# Editing a nanobody against a Streptomyces MerR-like protein

The target is a MerR-like DNA binding protein from Streptomyces, possibly just one domain of it.

Target sequence: MTAGPSAEQRTDDPIPALIAAAFDSTRRYPEHERFVEIDKLLREEIERLQIIARRMADRTPHRSYDWYRLVNAVDRADDACGFQLGTTLQAALQVSELARRVAELRQVTAP

Starting nanobody, numbered sequentially like the target: QVQLVESGGGLVQPGGSLRLSCVDSRSVTDYLGKNWYRQAPGKERELVAALFSRGSTRYADSVKGRFTISRDNAKNTVYLQMRDLKPEDTAVYYCNLVLRGSGGSNPWGQGTQVTVSS

A model of the two together, with the target as the first chain:
């Protein structure tokens, strides 16, 4: 039996590191298997955040400024997800775009 | 088992037209993107046209005004109407359909050859 920390840690959010890995991919070119993993994780987070964003939009006055912010972020993420992962530079550009969509969705769904 | 079958390619003179078809044997409606790519010998595969789930389209600069992507959901078919064809359009053309939740990877089919030569 080990005692846990006396104060709860607040730093275990993996998404900023994932975003950073995507942006770094154009300089520190990873193997294709790494691009596949980054792409998969980014798409999974997009889907999670889109569910949240859609629920928030349902509670937001239709065609208001805030409603458009949410719906447009969802739509832009759908568009970014609409392509098959490429190779080499295409893969790096694609994961970078997915990372930008994750960052946007996190911003519009932030409390 | 083949999900996508491209057809409609052939030999055509410059200035001619072709309509490519892509039939999906699975009847699904939740596509995020419906795309046409092409690959000329010795070159990388490049996006030619995209049709997004919300109905908007995108085209490569080299084909704008000449190519039109469209769909017939009743036939599970995506079309690429190509007009004013040029020798630089010579390539194997591939369709690619991305499903929600499927990740970003689908196998490529054999494609359909388009050859523009006088």
């Amino acid at each position: 039996m080990t005692a846990g920390p006396s104060a709860e840690q607040r730093t275990d959010d993996p998404i900023p590191a994932l975003i950073a890995a995507a942006f770094d991919s154009t300089r520190r070119y990873p193997e294709h298997e790494r691009f596949v993993e980054i792409d998969k994780l980014l798409r999974e987070e997009i889907e999670r955040l889109q569910i949240i964003a859609r629920r928030m939009a349902d509670r937001t006055p239709h065609r208001s400024y805030d409603w458009y912010r949410l719906v447009n972020a969802v739509d832009r993420a759908d568009d970014a997800c609409g392509f098959q992962l490429g190779t080499t530079l295409q893969a790096a550009l694609q994961v970078s775009e997915l990372a930008r969509r994750v960052a946007e969705l996190r911003q519009v769904t932030a409390p | 088992q083949v999900q996508l079958v491209e057809s409609g390619g052939g030999l055509v003179q410059p200035g001619g037209s072709l309509r490519l078809s892509c039939v999906d044997s699975r009847s699904v409606t939740d596509y995020l993107g419906k795309n046409w790519y092409r690959q000329a010998p010795g070159k990388e595969r490049e996006l030619v046209a995209a049709l997004f789930s919300r109905g908007s389209t995108r085209y490569a600069d080299s084909v704008k005004g000449r190519f039109t992507i469209s769909r017939d959901n009743a036939k599970n078919t995506v079309y690429l109407q190509m007009r004013d064809l040029k020798p630089e359009d010579t390539a194997v053309y591939y369709c690619n359909l991305v499903l929600r939740g499927s990740g970003g990877s689908n196998p490529w089919g054999q494609g359909t050859q388009v050859t523009v030569s006088s």

Every structure and outcome here comes from computational prediction, with nothing measured in a lab.

## Step 1: A50D and N106K

Predicted binding by the A50D/N106K variant falls far behind that of the parent sequence, here the starting design. In the parent, the binder's Ala50 in CDR2 rests against target Phe83, and its Asn106 in CDR3 forms a backbone hydrogen bond with target Gln84. The variant has no reliable pose. Burying a charge against an aromatic ring is a plausible cost, though either edit could be responsible.

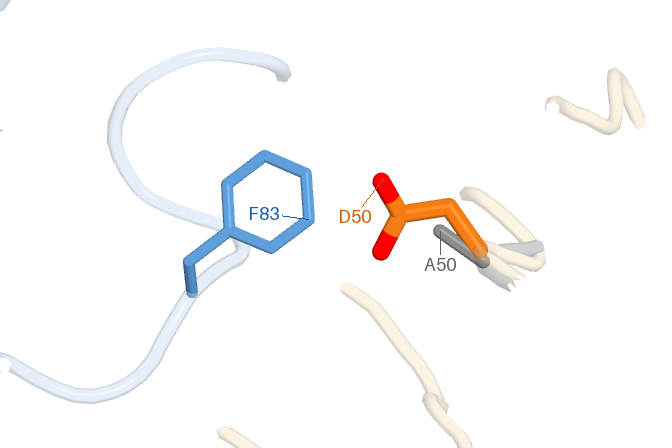
A50D overlaid on the parent's pose near Phe83, with the old side chain gray, the new one orange and target residues blue. Here and below, any dashes link polar atoms that lie close in one sampled model; the discussion ignores those that don't recur across predictions.

## Step 2: S102R and S105D

S102R with S105D versus the parent sequence: stronger predicted binding. In CDR3, Ser105 only grazes target Gln84, whereas Asp105 lies against target Val36. Position 102 has no consistent contact as serine or arginine, so the contacts explain little of the gain. Both edits carry forward.

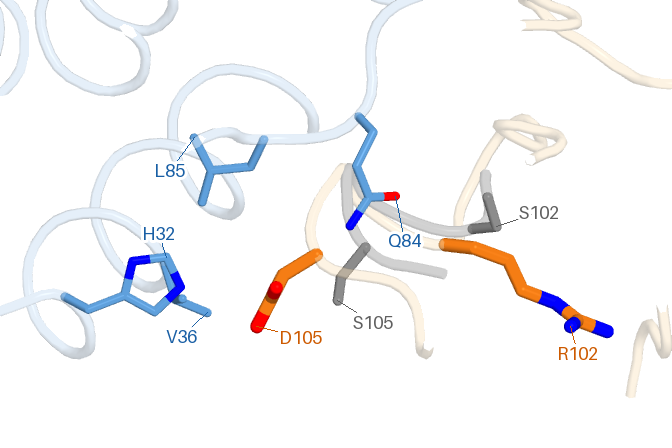
S105D and S102R with target His32, Val36, Gln84 and Leu85.

## Step 3: L32Y, G33R and N96I

Following L32Y, G33R and N96I, the complex shows severely impaired predicted binding, and its pose is uncertain. In the parent's CDR1, Leu32 sits against target Asp78 and Cys81 while Gly33 skims target Gly82. Larger residues may crowd that spot. In CDR3, isoleucine also cannot reproduce Asn96's side-chain hydrogen bond to target Gln84.

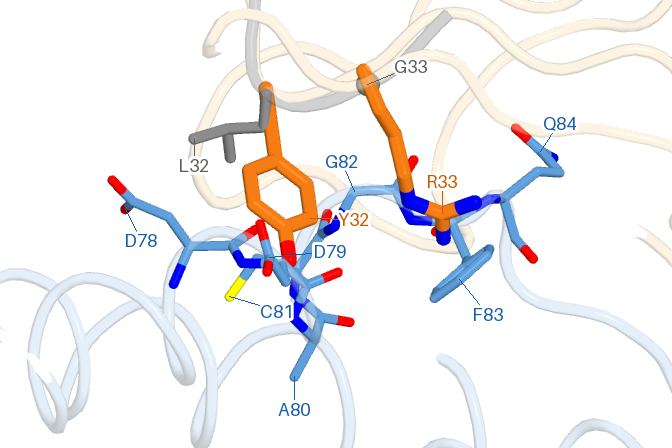
L32Y and G33R overlaid on the parent's pose beside target Asp78 through Gln84.

## Step 4: F52L, S53K and R54S

Incorporating F52L, S53K and R54S in CDR2 is expected to boost affinity. Leu52 covers target Asp79, Gly82 and Phe83, as phenylalanine did. Ser53 had no stable partner, but Lys53 forms a salt bridge with target Asp78. The binder's Arg54 gives up its contact with target Asp75 and its salt bridge to Asp79, which Ser54 holds through hydrogen bonds instead.

Elsewhere, binder Glu44 reaches target Thr87, while binder Asn96 loosens from Gln84 and Gly104 loses a backbone bond to target Asp39. The gain may come from engaging both Asp78 and Asp79 while keeping Phe83 covered. All three edits join the parent sequence.

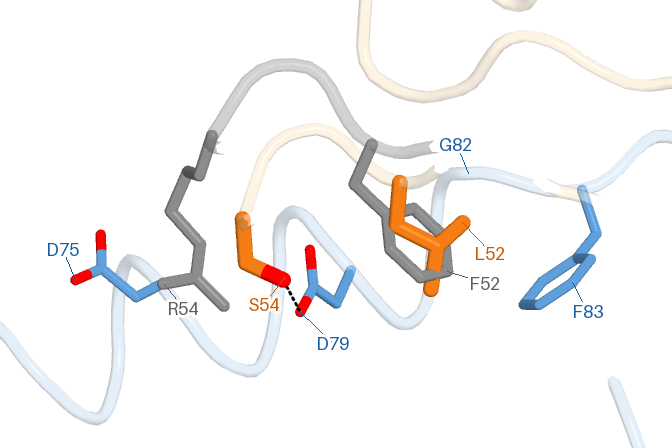
F52L and R54S with target Asp75, Asp79, Gly82 and Phe83.

## Step 5: L52E, S54G and R100K

The L52E/S54G/R100K variant is predicted to bind far more weakly than the parent sequence, with no dependable pose. Glutamate would put a negative charge beside target Asp79 and Phe83, and glycine removes the hydroxyl that Ser54 offers Asp79. Lysine keeps the charge of CDR3's Arg100 but may not reproduce its salt bridge to target Asp78.

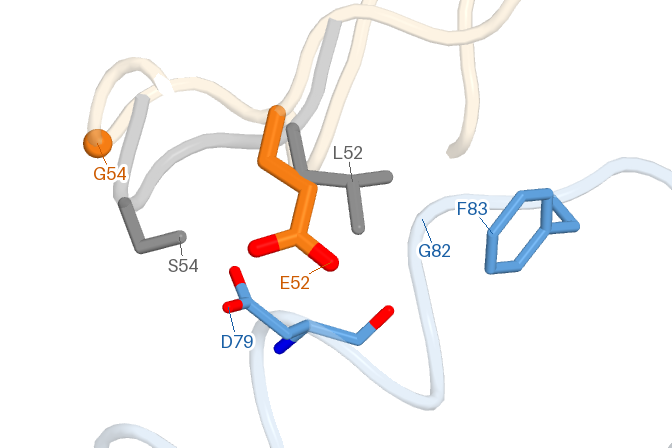
L52E and S54G overlaid on the parent's pose near target Asp79, Gly82 and Phe83.

## Step 6: K53N, V98Y and R100S

K53N, V98Y and R100S versus the parent sequence: much weaker predicted binding. No trustworthy pose emerges. The binder's Lys53 and Arg100 both pair with target Asp78, and their neutral replacements cannot form salt bridges. Tyrosine may also be too large where CDR3's Val98 fits against target Gly82 and Phe83.

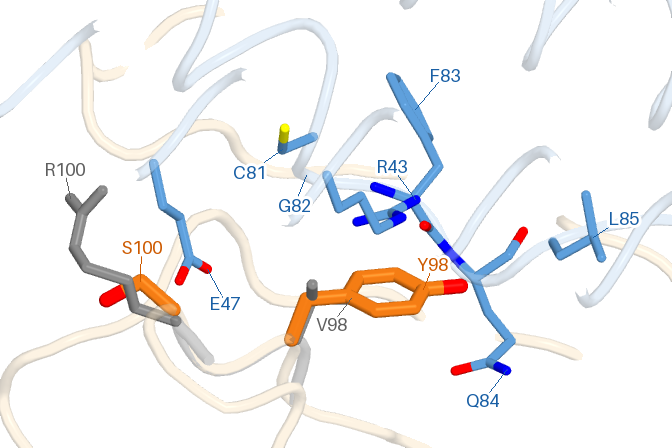
V98Y and R100S overlaid on the parent's pose near target Arg43, Glu47 and Cys81 through Leu85.

## Step 7: L32F and G103Y

Following L32F and G103Y, modelled binding is impaired. Phe32 keeps leucine's contact with target Cys81 but loses Asp78. In CDR3, Tyr103 reaches target Lys40 and Arg43, where glycine had no steady partner. Binder Arg100 switches its salt bridge from target Asp78 to Glu47, and binder Glu44 leaves Thr87. The new contacts apparently do not repay the losses.

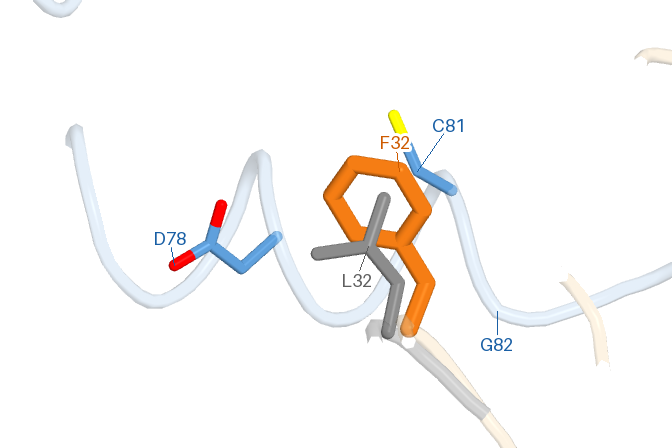
L32F with target Asp78, Cys81 and Gly82.

## Step 8: V28I and N96T

Incorporating V28I and N96T is predicted to raise affinity. Position 28 in CDR1 has no lasting target contact before or after. Thr96 settles against target Gln84, which Asn96 now only brushes, and binder Asn35 gains a hydrogen bond to the Gln84 backbone. Compact threonine may let this target loop sit more snugly, though its effect is not separated from that of Ile28. Both edits are kept.

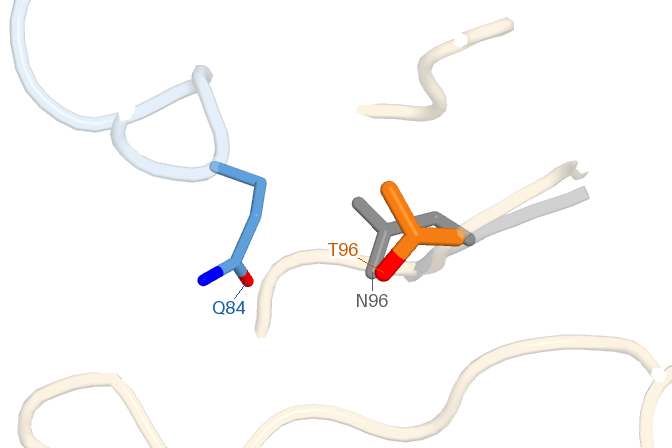
N96T with target Gln84.

## Step 9: A50S and G104R

Predicted binding by the A50S/G104R variant trails the parent sequence by a wide margin. Ser50 still meets target Phe83, but brings a polar hydroxyl to a hydrophobic contact. In CDR3, Arg104 merely trades glycine's light touch on target Gln84 for one on Val36. Binder Asn35 loses its bond to the Gln84 backbone, which suggests a less well seated loop.

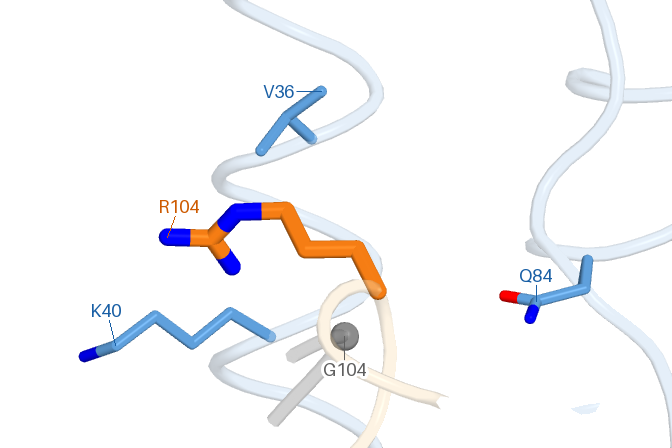
G104R with target Val36, Lys40 and Gln84.

## Step 10: L52N and R100E

L52N with R100E versus the parent sequence: far weaker predicted binding. Asn52 hydrogen-bonds to the backbone of target Asp79 but abandons Gly82 and Phe83. Arg100 had paired with Asp78 despite lying near the target's own Arg54. Glu100 loses that bridge and faces a like charge in target Glu47. The binder's Ser54 and Gly101 also lose backbone bonds to Asp79 and Glu47, respectively. This acidic surface seems poorly suited to another acid.

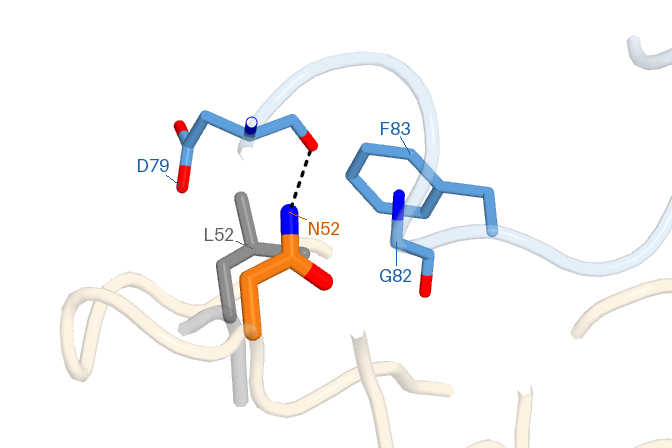
L52N with target Asp79, Gly82 and Phe83.

## Step 11: G33A, K53G and G104R

Following G33A, K53G and G104R, predicted binding drops sharply. Ala33 makes fuller contact with target Gly82, but Gly53 forfeits lysine's salt bridge to Asp78, and Arg104 only skims target Val36 and Gln84. Hydrogen bonds from binder Asn35, Leu47 and Ser54 to target Gln84, Gln90 and Asp79 also go. A methyl group's extra contact probably cannot offset so much.

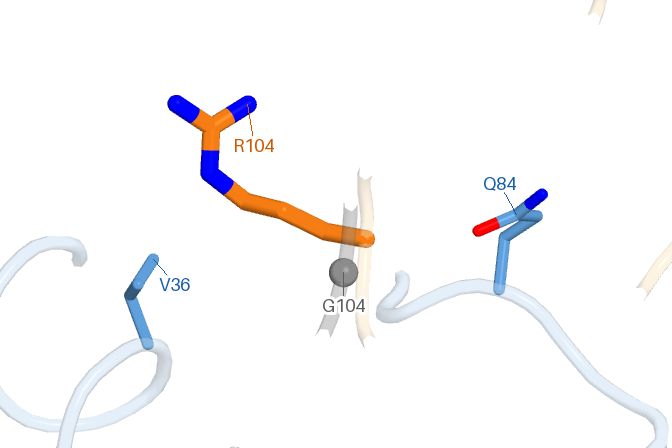
G104R with target Val36 and Gln84.

## Step 12: N35S and G101R

Incorporating N35S and G101R is expected to cut affinity substantially. In CDR1, Ser35 appears too short to keep asparagine's hydrogen bonds to the backbone of target Gly82 and Gln84. In CDR3, Arg101 replaces glycine's backbone bond to target Glu47 with a salt bridge. The pose shifts, and the framework's Tyr37, Glu44 and Leu47 lose interactions with target Gln84, Thr87 and Phe83. A new salt bridge does not guarantee a better interface.

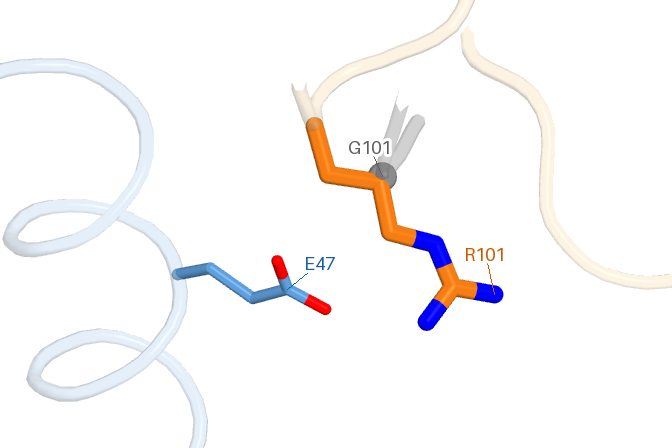
G101R with target Glu47.

## Step 13: L52N and T96H

The L52N/T96H variant lags far behind the parent sequence in predicted binding. This time Asn52 retains leucine's contacts with target Asp79, Gly82 and Phe83, and His96 still meets Gln84. However, binder Asn35, Glu44 and Leu47 lose interactions with target Gln84, Thr87 and Phe83. A polar amide and a bulkier ring may fit less well even when touching the same neighbours.

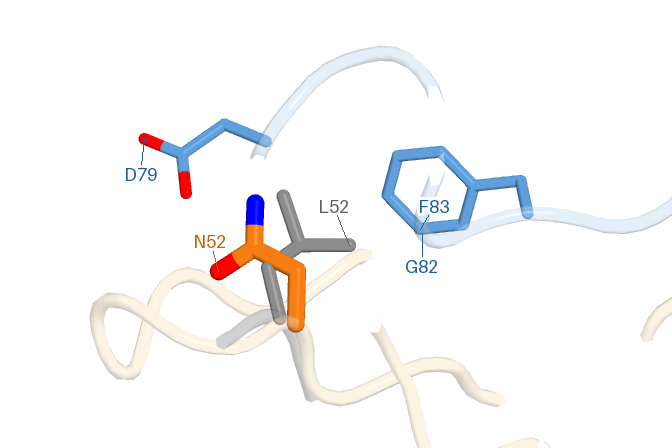
L52N with target Asp79, Gly82 and Phe83.

## Step 14: L32F, S54T and G104Y

L32F, S54T and G104Y versus the parent sequence: weaker predicted binding. Phe32 keeps target Asp78 and Cys81, Thr54 preserves the hydrogen bonds to Asp79 and reaches Asp75, and Tyr104 lies against Val36. Binder Gly103 adds backbone bonds too. Yet binder Leu47 loses its bond to target Gln90, and Arg100 loses its bridge to Asp78. That bridge also breaks in step 7, hinting that Phe32 disturbs it.

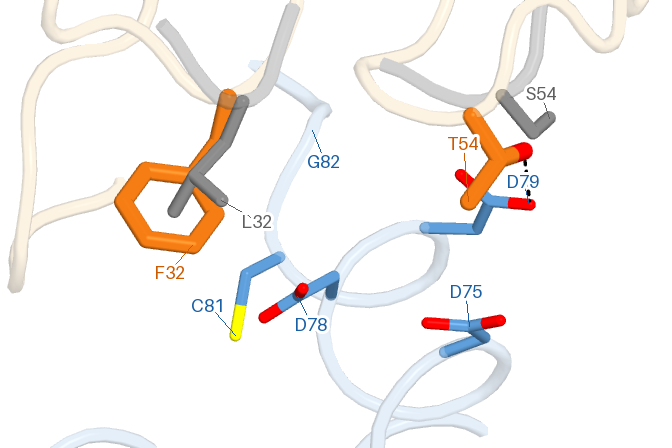
L32F and S54T with target Asp75, Asp78, Asp79, Cys81 and Gly82.

## Step 15: L32V, L52R and G104D

Following L32V, L52R and G104D, modelled binding is heavily impaired. Val32 keeps target Cys81 but exchanges Asp78 for Gly82. Arg52 loses Gly82 and forms no salt bridge with neighbouring Asp79, while Asp104 lies against target Val36 and Leu85. Placing charges on hydrophobic surfaces may outweigh the hydrogen bonds gained by binder Ser56, Arg102 and Gly103.

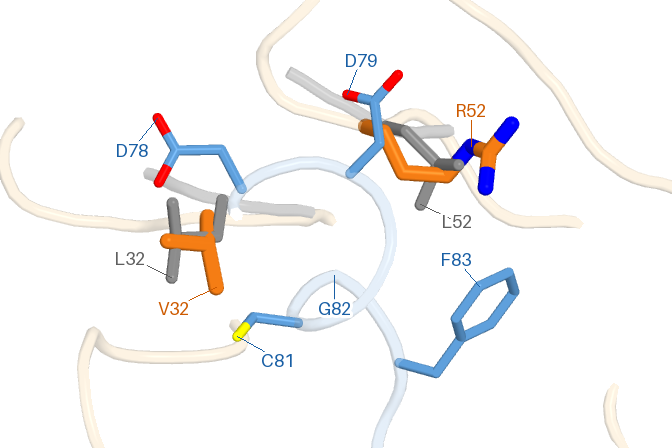
L52R and L32V with target Asp78, Asp79, Cys81, Gly82 and Phe83.

## Step 16: L32I and T96N

Incorporating L32I and T96N is predicted to reduce affinity. Like valine, Ile32 moves from target Asp78 toward Gly82. The restored Asn96 touches target Gln84, but binder Asn35 and Tyr37 lose their bonds to its backbone, while Arg102 and Gly103 gain backbone bonds elsewhere. This echoes step 8 in reverse and fits a preference for threonine, although Ile32 may contribute.

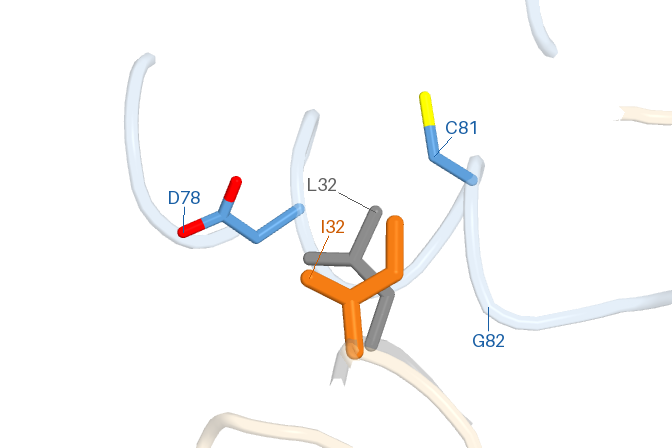
L32I with target Asp78, Cys81 and Gly82.

## Step 17: L52S and G104E

Predicted binding by the L52S/G104E variant is far below that of the parent sequence. Ser52 hydrogen-bonds to target Asp79 and still touches Phe83 but loses Gly82, and Glu104 finds no regular partner. The pose moves, costing binder Tyr37, Glu44 and Leu47 interactions with target Gln84, Thr87 and Phe83. Serine likely offers too little hydrophobic surface here.

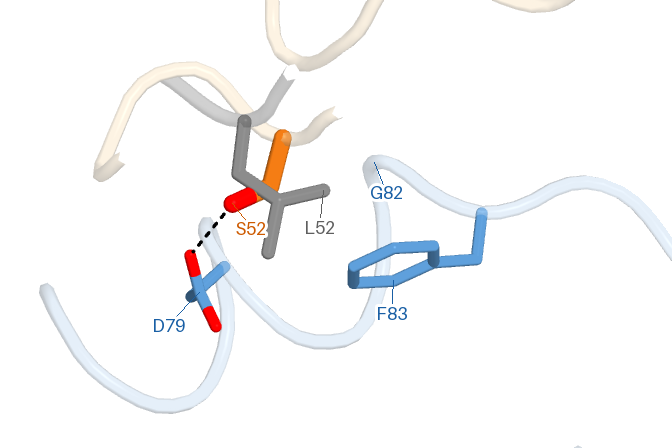
L52S with target Asp79, Gly82 and Phe83.

## Step 18: L32Y, G33S and N106D

L32Y, G33S and N106D versus the parent sequence: much weaker predicted binding, with the pose unresolved. As in step 3, larger residues may crowd CDR1 against target Cys81 and Gly82. Aspartate also lacks the amide with which binder Asn106 can donate a hydrogen bond to target Gln84.

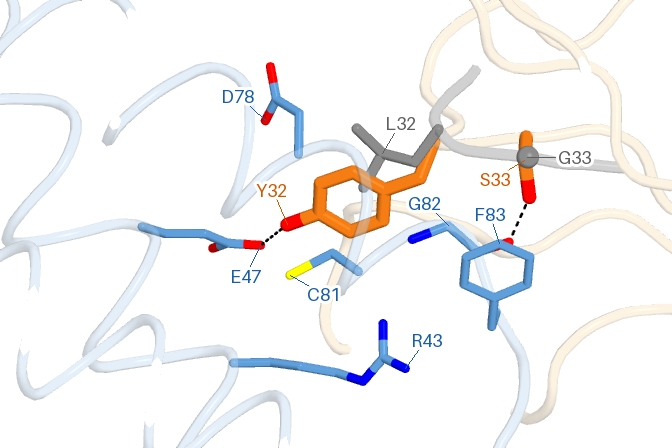
L32Y and G33S overlaid on the parent's pose near target Arg43, Glu47, Asp78, Cys81, Gly82 and Phe83.

## What this target wants

The best design comes from step 8 and carries V28I, F52L, S53K, R54S, N96T, S102R and S105D. It is predicted to bind far better than the starting nanobody, with a confidently modelled interface.

Final sequence: QVQLVESGGGLVQPGGSLRLSCVDSRSITDYLGKNWYRQAPGKERELVAALLKSGSTRYADSVKGRFTISRDNAKNTVYLQMRDLKPEDTAVYYCTLVLRGRGGDNPWGQGTQVTVSS

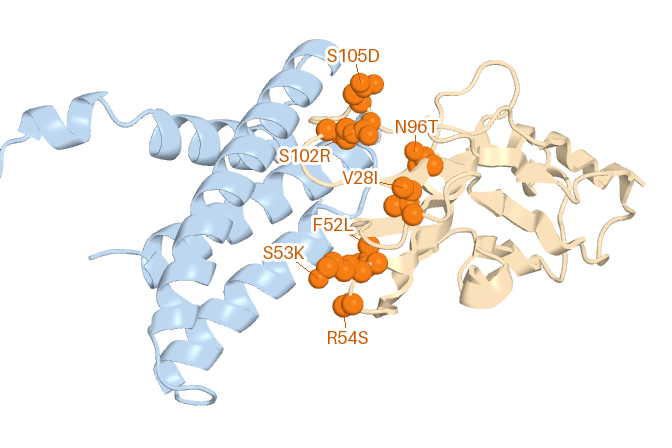
The final complex, with the target pale blue, the binder pale orange and side chains that differ from the start as orange spheres.

The interface centres on target Asp78 through Gln84. Because the edits come in groups, preferences at single positions remain inferences.

Around target Phe83, the predictions favor hydrophobic side chains: the binder's Leu47, Ala50, Leu52 and Val98, joined by the long side chain of Arg58. For the acidic patch, they favor binder Lys53 and Arg100 pairing with Asp78, Ser54 hydrogen-bonding to Asp79, and Leu32 resting on Asp78 and Cys81.

Around target Gln84, they favor binder Asn35 and Tyr37 bonding to the backbone, Asn106 adding a hydrogen bond, and compact Thr96 sitting close with Trp108. At the edges, binder Glu44, Leu47 and Gly101 hydrogen-bond to target Thr87, Gln90 and Glu47.

The predictions argue against polar or charged residues at binder positions 50 and 52, removing the positive charges near target Asp78, and replacing Leu32 or Arg100, even with similar residues. They also favor keeping the binder's Gly33, Gly101, Gly103 and Gly104, since every variant that replaces one fares worse, even when it adds contacts.